# Fitting a helical minibinder to Clostridium flavodoxin

A surface that mixes methionines and aromatic rings with carboxylates and exposed backbone poses a chemical problem: a binder has to bury the greasy groups without stripping the polar ones of water and leaving them unpaired. The target here, flavodoxin from Clostridium, offered such a surface to a 70-residue minibinder. All structures and outcomes below were computed, and none was tested at the bench.

Target sequence: MKTVIIYSTKHEFTKDCSIKLSQKLNGDVELFNLKENNDVKLDQYDNVIIGSPIYMGQILKEIQKFCMENLDKLKDKNIGLFLCGMSEEKKMQEFFNAFPEALLNKSIVKECFGGAFIFKKMNFFEKFIVKRITKSSDDMMKNEEENIDKFAQKFNLIEK

Starting binder: PSPEEIRQIIRIFKRILDILIRIVRELEAIVKANGEDDPSNDGIKETIEILKEIGTSLELIIMYLEWYLQ

Here is the predicted structure of the unmutated complex.
């Protein structure tokens, strides 16, 4: 069986999570970054995993557009969804607000992966503000490895 | 700065973020009411994008401060 992880990212954390997830999945897994190329051929994949950071209750525009444009094809696939966001208490609420209902109902795995900042990758304004408030320039790196493992275990069981 | 002072800053930033989210939702409703591709939306769509960038930066700052306090 062939799997594609379709993602987009603003601060590289979702890319890092996608790579880590791909290393834990069985079978042939390809990564596809929608910021780099928006022409993915879904017919060749049995399994489609869609990942995005979430900001202001919304996934990235290119992920929104991809989901809406490919909804009919996605209904025939095994679907996994993940979000990289700040609020674990609102995990399911964020999924319901972010993805089309038809895709949510089709998905077999939904997980929230933690967010991470890399201070040196923040823009000037963001760096200025956090430096002034904390007097710190430390990179923040938080990755919910346990949730990535949980996603992979559930998805691998379905794949046989 | 004390941890309590940082918590108060986070509370203020979260209130500002909530306001931004509400404004963006209202502007998006206007865009839909006019028709997504209507040229009258061009200024509104630009405003939405600016507010989303500000809100995204504010969310990142809040996340950093919450991590800092752990």
């Amino acid at each position: 069986m062939k799997t594609v992880i379709i993602y987009s990212t603003k601060h590289e954390f979702t890319k890092d999570c996608s790579i880590k997830l791909s290393q834990k999945l069985n079978g042939d897994v390809e990564l596809f970054n929608l910021k780099e190329n928006n022409d993915v051929k879904l017919d060749q994949y049995d399994n489609v995993i869609i990942g995005s950071p979430i900001y202001m209750g919304q996934i990235l525009k290119e992920i929104q557009k991809f989901c809406m444009e490919n909804l009919d094809k996605l209904k025939d696939k095994n679907i996994g969804l993940f979000l990289c966001g700040m609020s674990e208490e609102k995990k399911m609420q964020e999924f319901f607000n972010a993805f089309p209902e038809a895709l949510l109902n089709k998905s077999i795995v939904k997980e929230c992966f933690g967010g991470a900042f890399i201070f040196k990758k923040m823009n000037f304004f963001e760096k200025f503000i956090v430096k002034r408030i904390t007097k710190s320039s430390d990179d923040m790196m938080k990755n919910e490895e346990e949730n990535i493992d949980k996603f992979a275990q559930k998805f691998n069981l379905i794949e046989k | 700065p004390s941890p309590e002072e940082i918590r108060q800053i986070i509370r203020i930033f979260k209130r500002i973020l909530d306001i931004l989210i509400r404004i963006v939702r209202e502007l998006e409703a206007i865009v839909k009411a006019n028709g997504e591709d209507d040229p009258s939306n061009d200024g509104i769509k630009e405003t939405i994008e600016i507010l989303k960038e500000i809100g995204t930066s504010l969310e990142l700052i809040i996340m950093y401060l919450e991590w800092y306090l752990q």

The binder's second helix made most of the contacts, running from target Y55, M56 and Q58 across M86 and F117 to M140, with one flank against the target helix carrying E126, V130 and I133. Each design was made from the template, meaning the highest-ranked binder so far, and compared with it. Mutated positions always belong to the binder.

## The rim and the F117 patch

The first design changed Y to D at position 68, where the tyrosine lay against target T134 and S136 and hydrogen-bonded to the T134 backbone. It ranked about level, so the template stayed. Aspartate still touched T134 but lost the bond, which suggested that the bond contributed little.

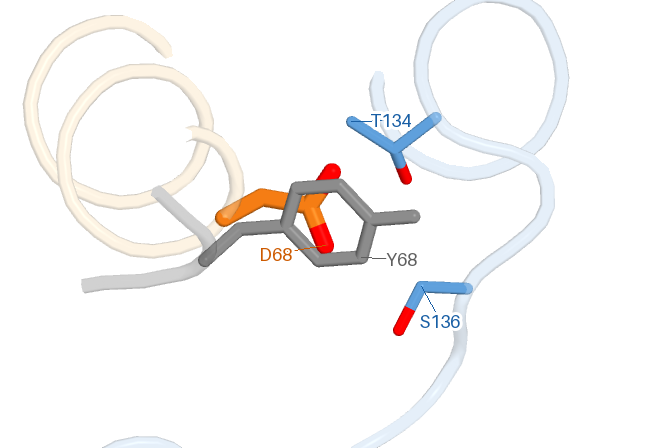
Y to D at position 68, with the old side chain gray, the new one orange and target T134 and S136 blue. Only one of the repeated predictions is pictured each time, with dashes for its possible hydrogen bonds; the text follows the consensus of the predictions, so the two can differ.

Next came G to V at position 55 with M to Q at position 63. The glycine had grazed target M56, while the methionine rested on target M86, F117 and M140. This design ranked lower and could not be placed reliably on the target. Crowding by valine or a polar amide on a greasy patch could each have been responsible.

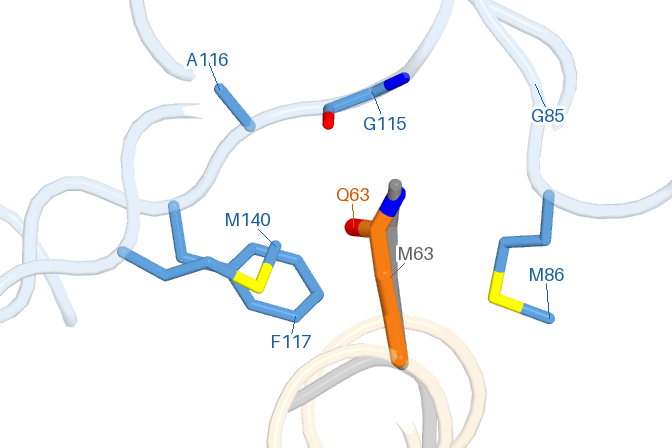
M to Q at position 63, laid onto the template's pose beside target M86, F117 and M140.

E to Q at position 28 was paired with L to T at position 60, replacing a glutamate hydrogen-bonded to target Q58 and a leucine against target F117. The pair ranked higher and became the template. Glutamine kept the bond, and threonine met target M122 and E126. Binder S57 gained a hydrogen bond to target N123 and binder W67 reached target K142, though binder E59 left target Y55. A smaller, more polar residue at 60 may have let the helix settle, but neither mutation was tested alone.

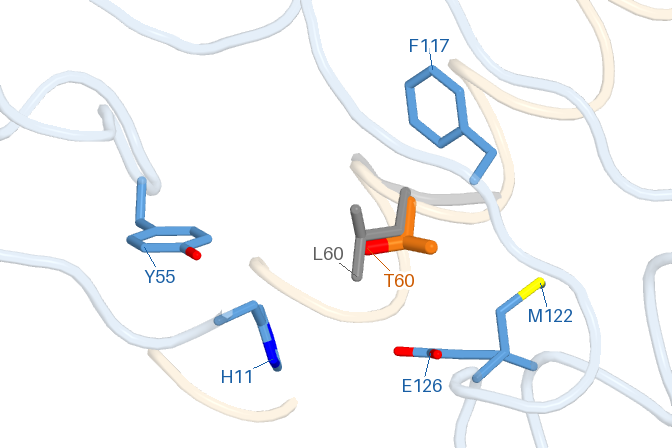
L to T at position 60, with target F117, M122 and E126.

## The M56 loop and the E126 helix

Another design combined R to P at position 25 with E to D at position 59. The arginine had brushed target G57 and N97, and the glutamate hydrogen-bonded to the backbone of target M56. The ranking hardly moved, and neither mutation was kept. The shorter carboxylate still reached the backbone, which perhaps sufficed, while proline made no lasting contact and binder Q28 lost its bond to target Q58.

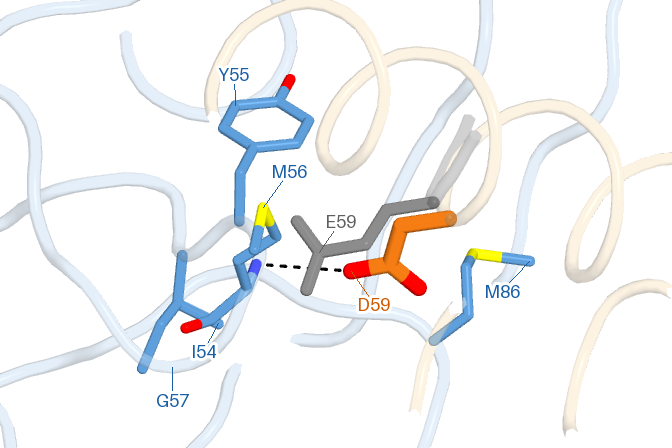
E to D at position 59, beside target Y55, M56 and G57.

G to M at position 55, at the edge of target M56, came with I to Y at position 61, where isoleucine nestled among target E126, I129 and V130. The result ranked far lower, with no dependable binding geometry. Both mutations added bulk, so either might have held the helix off the surface.

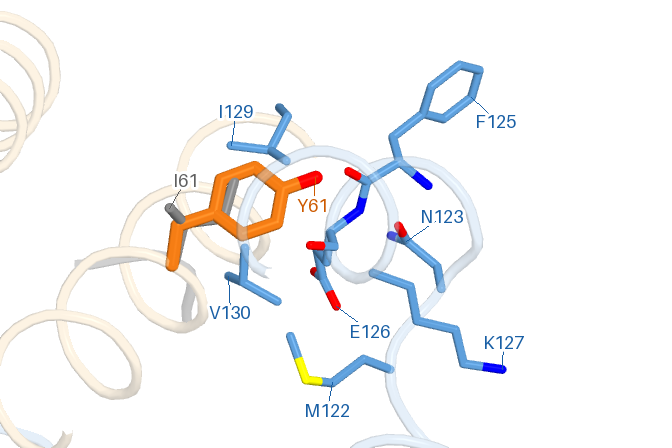
I to Y at position 61, overlaid on the template's pose with target E126, I129 and V130.

The same isoleucine was changed again, I to V at position 61, along with R to H at position 25, near target G57 and N97. This ranked alongside the template and was set aside. Valine preserved the isoleucine's contacts and histidine only skimmed target Q58, so a slightly smaller branched side chain seemed adequate at 61.

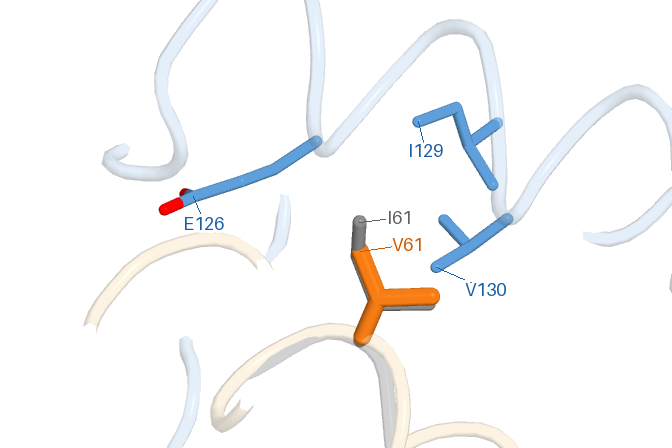
I to V at position 61, against target E126, I129 and V130.

T to V at position 56 altered a residue lying on target Y55. The rank was essentially unchanged, and threonine stayed. Valine, of nearly the same shape, met the same tyrosine, implying that the threonine hydroxyl mattered little.

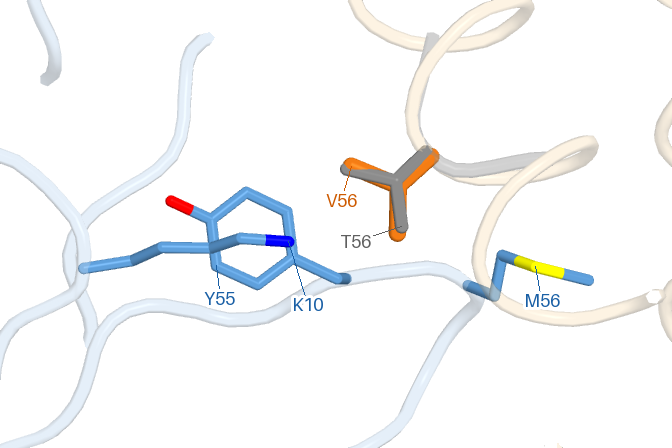
T to V at position 56, with target K10, Y55 and M56.

## The hydrophobic centre and its polar borders

G to L at position 55, beside target M56, was combined with Y to L at position 64. That tyrosine sat among target F119, M122, V130 and M140 and hydrogen-bonded to the backbone of target D138. The design ranked far lower, and its placement became uncertain. Leucine could supply neither ring nor hydroxyl, although added bulk at 55 was an equally plausible cause.

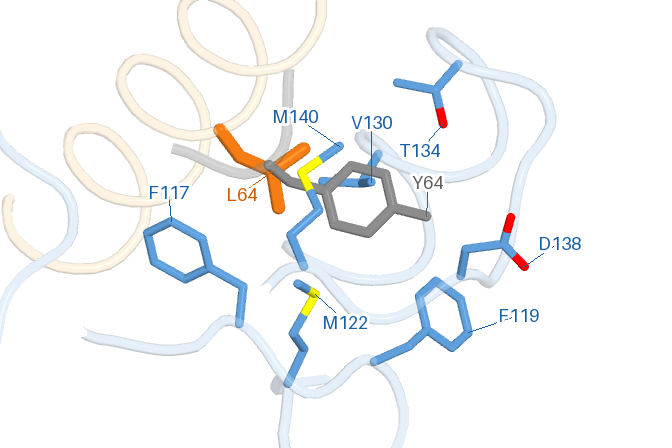
Y to L at position 64, among target F119, M122, V130, D138 and M140.

M to A at position 63 and Y to F at position 64 trimmed the methionine on target M86 and F117 and the tyrosine bonded to target D138. Together they ranked lower. Alanine kept the methionine's partners, but phenylalanine lost the bond and held only target V130. The hydroxyl may have anchored the ring, though the smaller alanine could also have cost something.

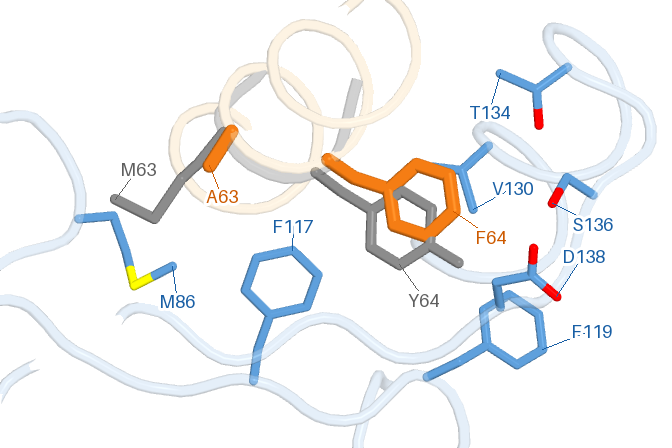
M to A at position 63 and Y to F at position 64, with target M86, F117, V130 and D138.

S to K at position 57 replaced a serine hydrogen-bonded to target N123 and E126. It ranked lower. Lysine lay against both residues but bonded to neither, despite its charge being opposite to that of E126, and binder W67 lost target M141 and K142. The spot apparently suited a short hydrogen-bonding side chain.

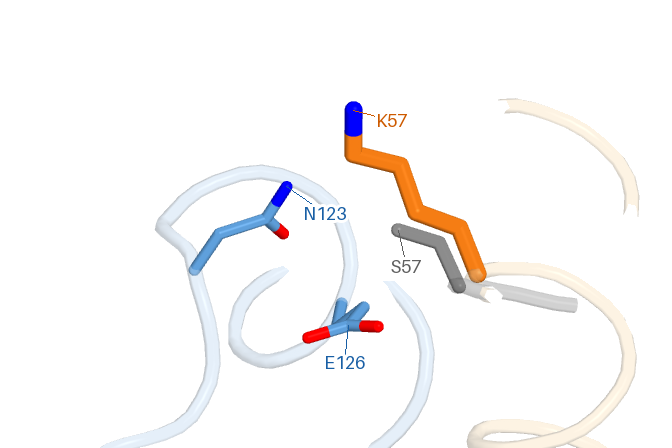
S to K at position 57, beside target N123 and E126.

R to Q at position 25, on the fringe by target G57 and N97, accompanied W to E at position 67, where the indole covered target M140, M141 and K142. This design also ranked below the template. Glutamate retained only M140, and glutamine found no stable partner. Since other substitutions at 25 had been tolerated, losing the broad ring was the likelier cause.

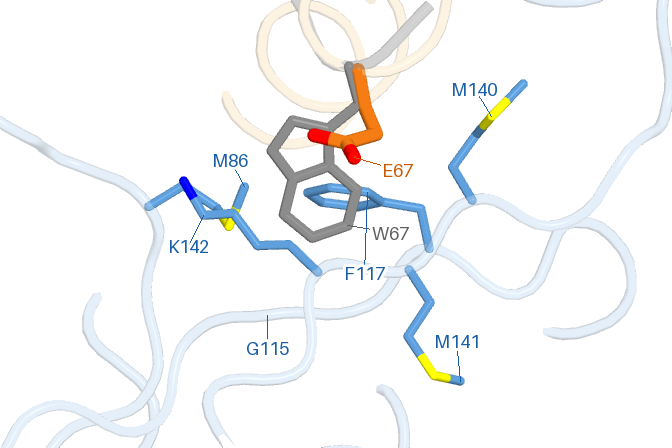
W to E at position 67, with target M140, M141 and K142.

K to A at position 52 removed a lysine that hydrogen-bonded to target Q58 and sat near the like charge of target K61. With it, Y to W at position 64 enlarged the ring bonded to target D138. The combination ranked far lower and yielded no trustworthy arrangement. An oversized indole, the lost bond to Q58, or both might explain it.

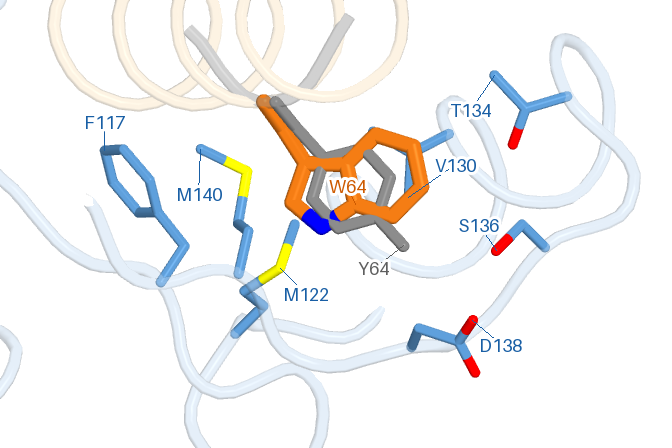
Y to W at position 64, among target M122, V130, D138 and M140.

M to L at position 63 was then made alone, at the contact with target M86 and F117. It ranked higher and was carried forward. Leucine touched F117 and gained no partner, so the contacts did not explain the rise. Its lower flexibility may have made it cheaper to fix in place.

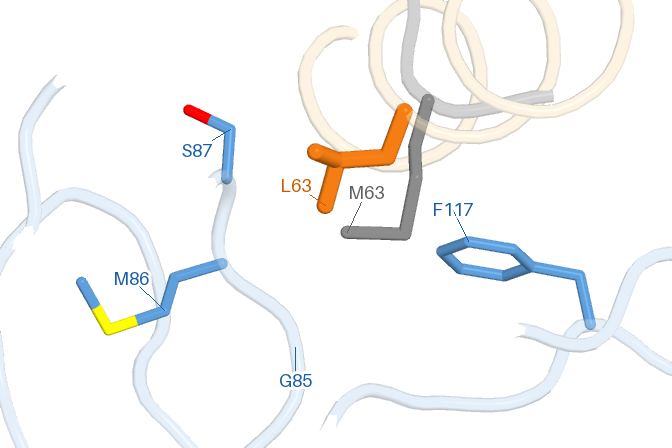
M to L at position 63, beside target M86 and F117.

P to M at position 1 was joined by E to S at position 66. The proline had leaned on target I133, and the glutamate lay close to target E89. Ranking higher, this design became the template. Methionine kept the I133 contact, serine had no persistent partner, and binder R25 settled against target N97. Relief of charge repulsion was a reasonable explanation, but the methionine's share could not be separated.

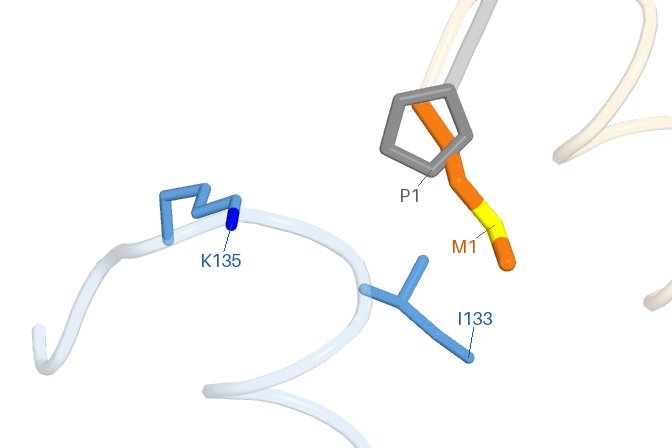
P to M at position 1, with target I133 and K135.

L to F at position 63 enlarged a leucine that, in this template, touched both target M86 and F117. The design ranked lower. The ring additionally reached target S87 and M140, but binder Y64 and W67 both lost target F117, and W67 also lost target G115. Phenylalanine seemed to win its contacts at its neighbours' expense.

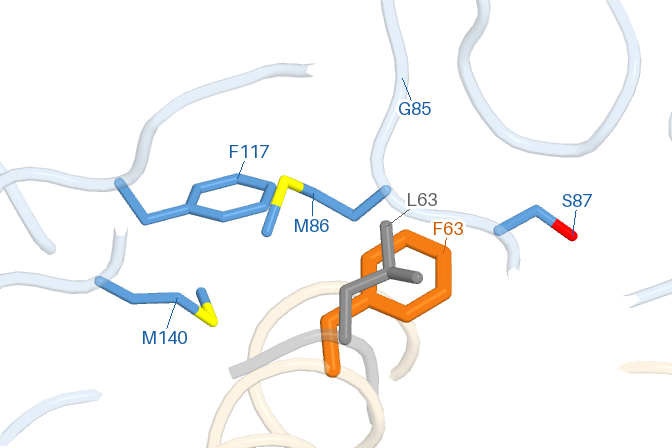
L to F at position 63, with target M86, S87, F117 and M140.

S to L at position 57 and Y to N at position 68 replaced the serine bonded to target N123 and E126 and the tyrosine now resting on target T134 and M140. They ranked far lower. Leucine touched E126 without bonding, asparagine kept only T134, and binder Y64 and W67 again slipped off target F117. This fitted a need for serine's hydrogen bonds, though asparagine may have deepened the fall.

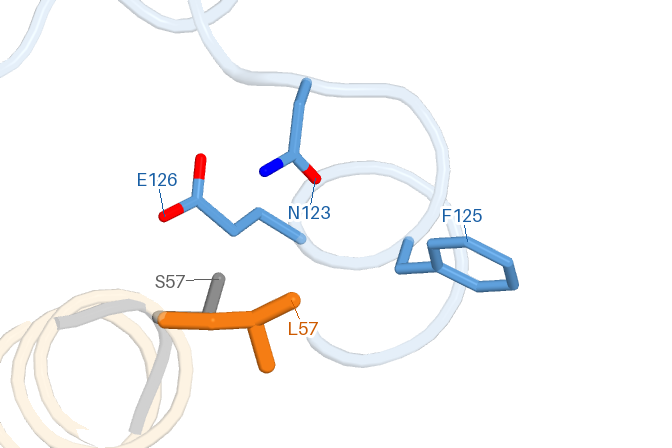
S to L at position 57, beside target N123, F125 and E126.

## The edges of the site

Q to Y at position 28 came with E to W at position 49. The glutamine had bonded to target Q58, and the glutamate just reached target K61. The rank held roughly steady, leaving the template in place. Tyrosine merely grazed Q58 and tryptophan found no consistent contact, again suggesting that the bond from position 28 was dispensable.

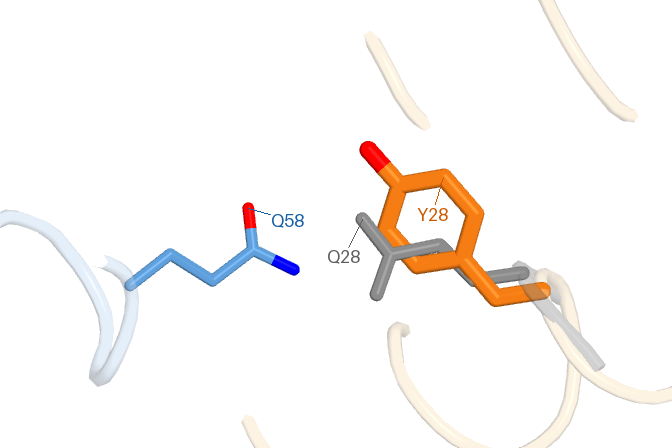
Q to Y at position 28, with target Q58.

Y to K at position 68 exchanged the ring on target T134 and M140 for a flexible cation. It ranked lower, even though lysine kept both contacts and added a hydrogen bond to target S136 and a salt bridge to target D138. The contacts did not account for this, although exposed polar pairs often fail to repay the cost of shedding water.

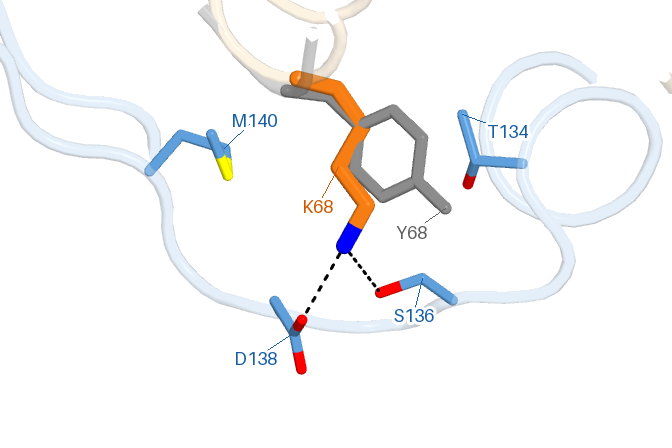
Y to K at position 68, with target T134, S136, D138 and M140.

L to I at position 51 changed a residue in glancing contact with target M56. It ranked about the same and was not adopted. Isoleucine made an equally faint contact, presumably too marginal for its branching to matter.

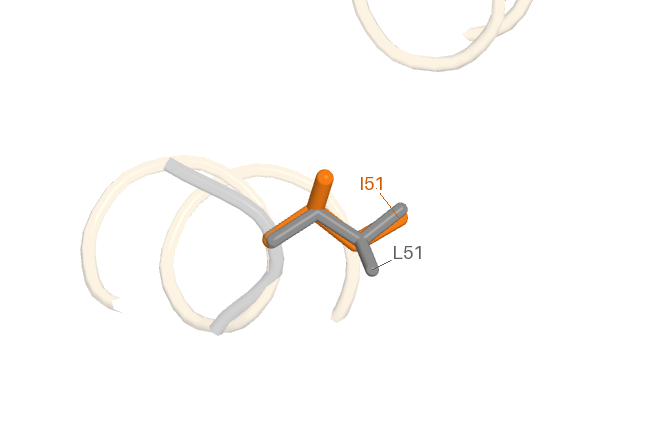
L to I at position 51, with no target residue near enough to draw.

## What the surface asks of a binder

The best design overall carried P to M at position 1, E to Q at position 28, L to T at position 60, M to L at position 63 and E to S at position 66. It ranked far higher than the start, with a confidently predicted interface.

Its sequence: MSPEEIRQIIRIFKRILDILIRIVRELQAIVKANGEDDPSNDGIKETIEILKEIGTSLETIILYLSWYLQ

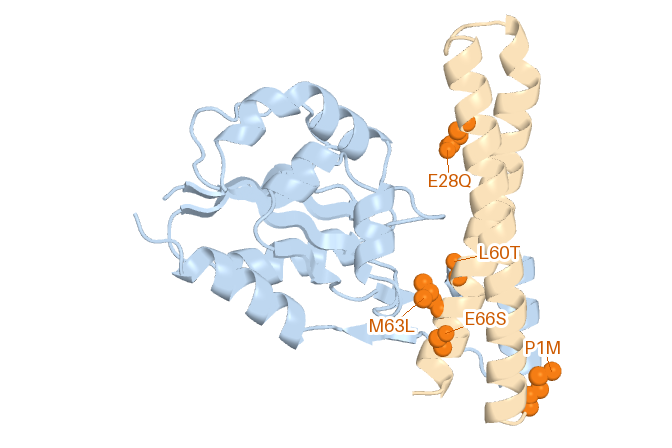
The whole final complex, with the target pale blue, the binder pale orange and side chains that differ from the start as orange spheres.

The predictions favored a second helix with closely matched side-chain sizes. At its centre they preferred leucine at 63 on target M86 and F117, isoleucine or valine at 61 against target I129 and V130, tyrosine at 64 bonded to the target D138 backbone, and tryptophan at 67 over target M140 and K142. Around that centre they favored serine at 57 bonding to target N123 and E126, threonine at 60, and a neutral residue at 66 near target E89. Of these preferences, only those at 57 and 63 rested on single mutations.

They disfavored long side chains at 57, phenylalanine at 63 and lysine at 68. Every design replacing binder G55 or Y64 also ranked lower, though always with a second mutation present. Positions 25, 28, 49, 51, 56 and 59 tolerated the substitutions tried, and extra contacts alone were no guarantee of a higher rank.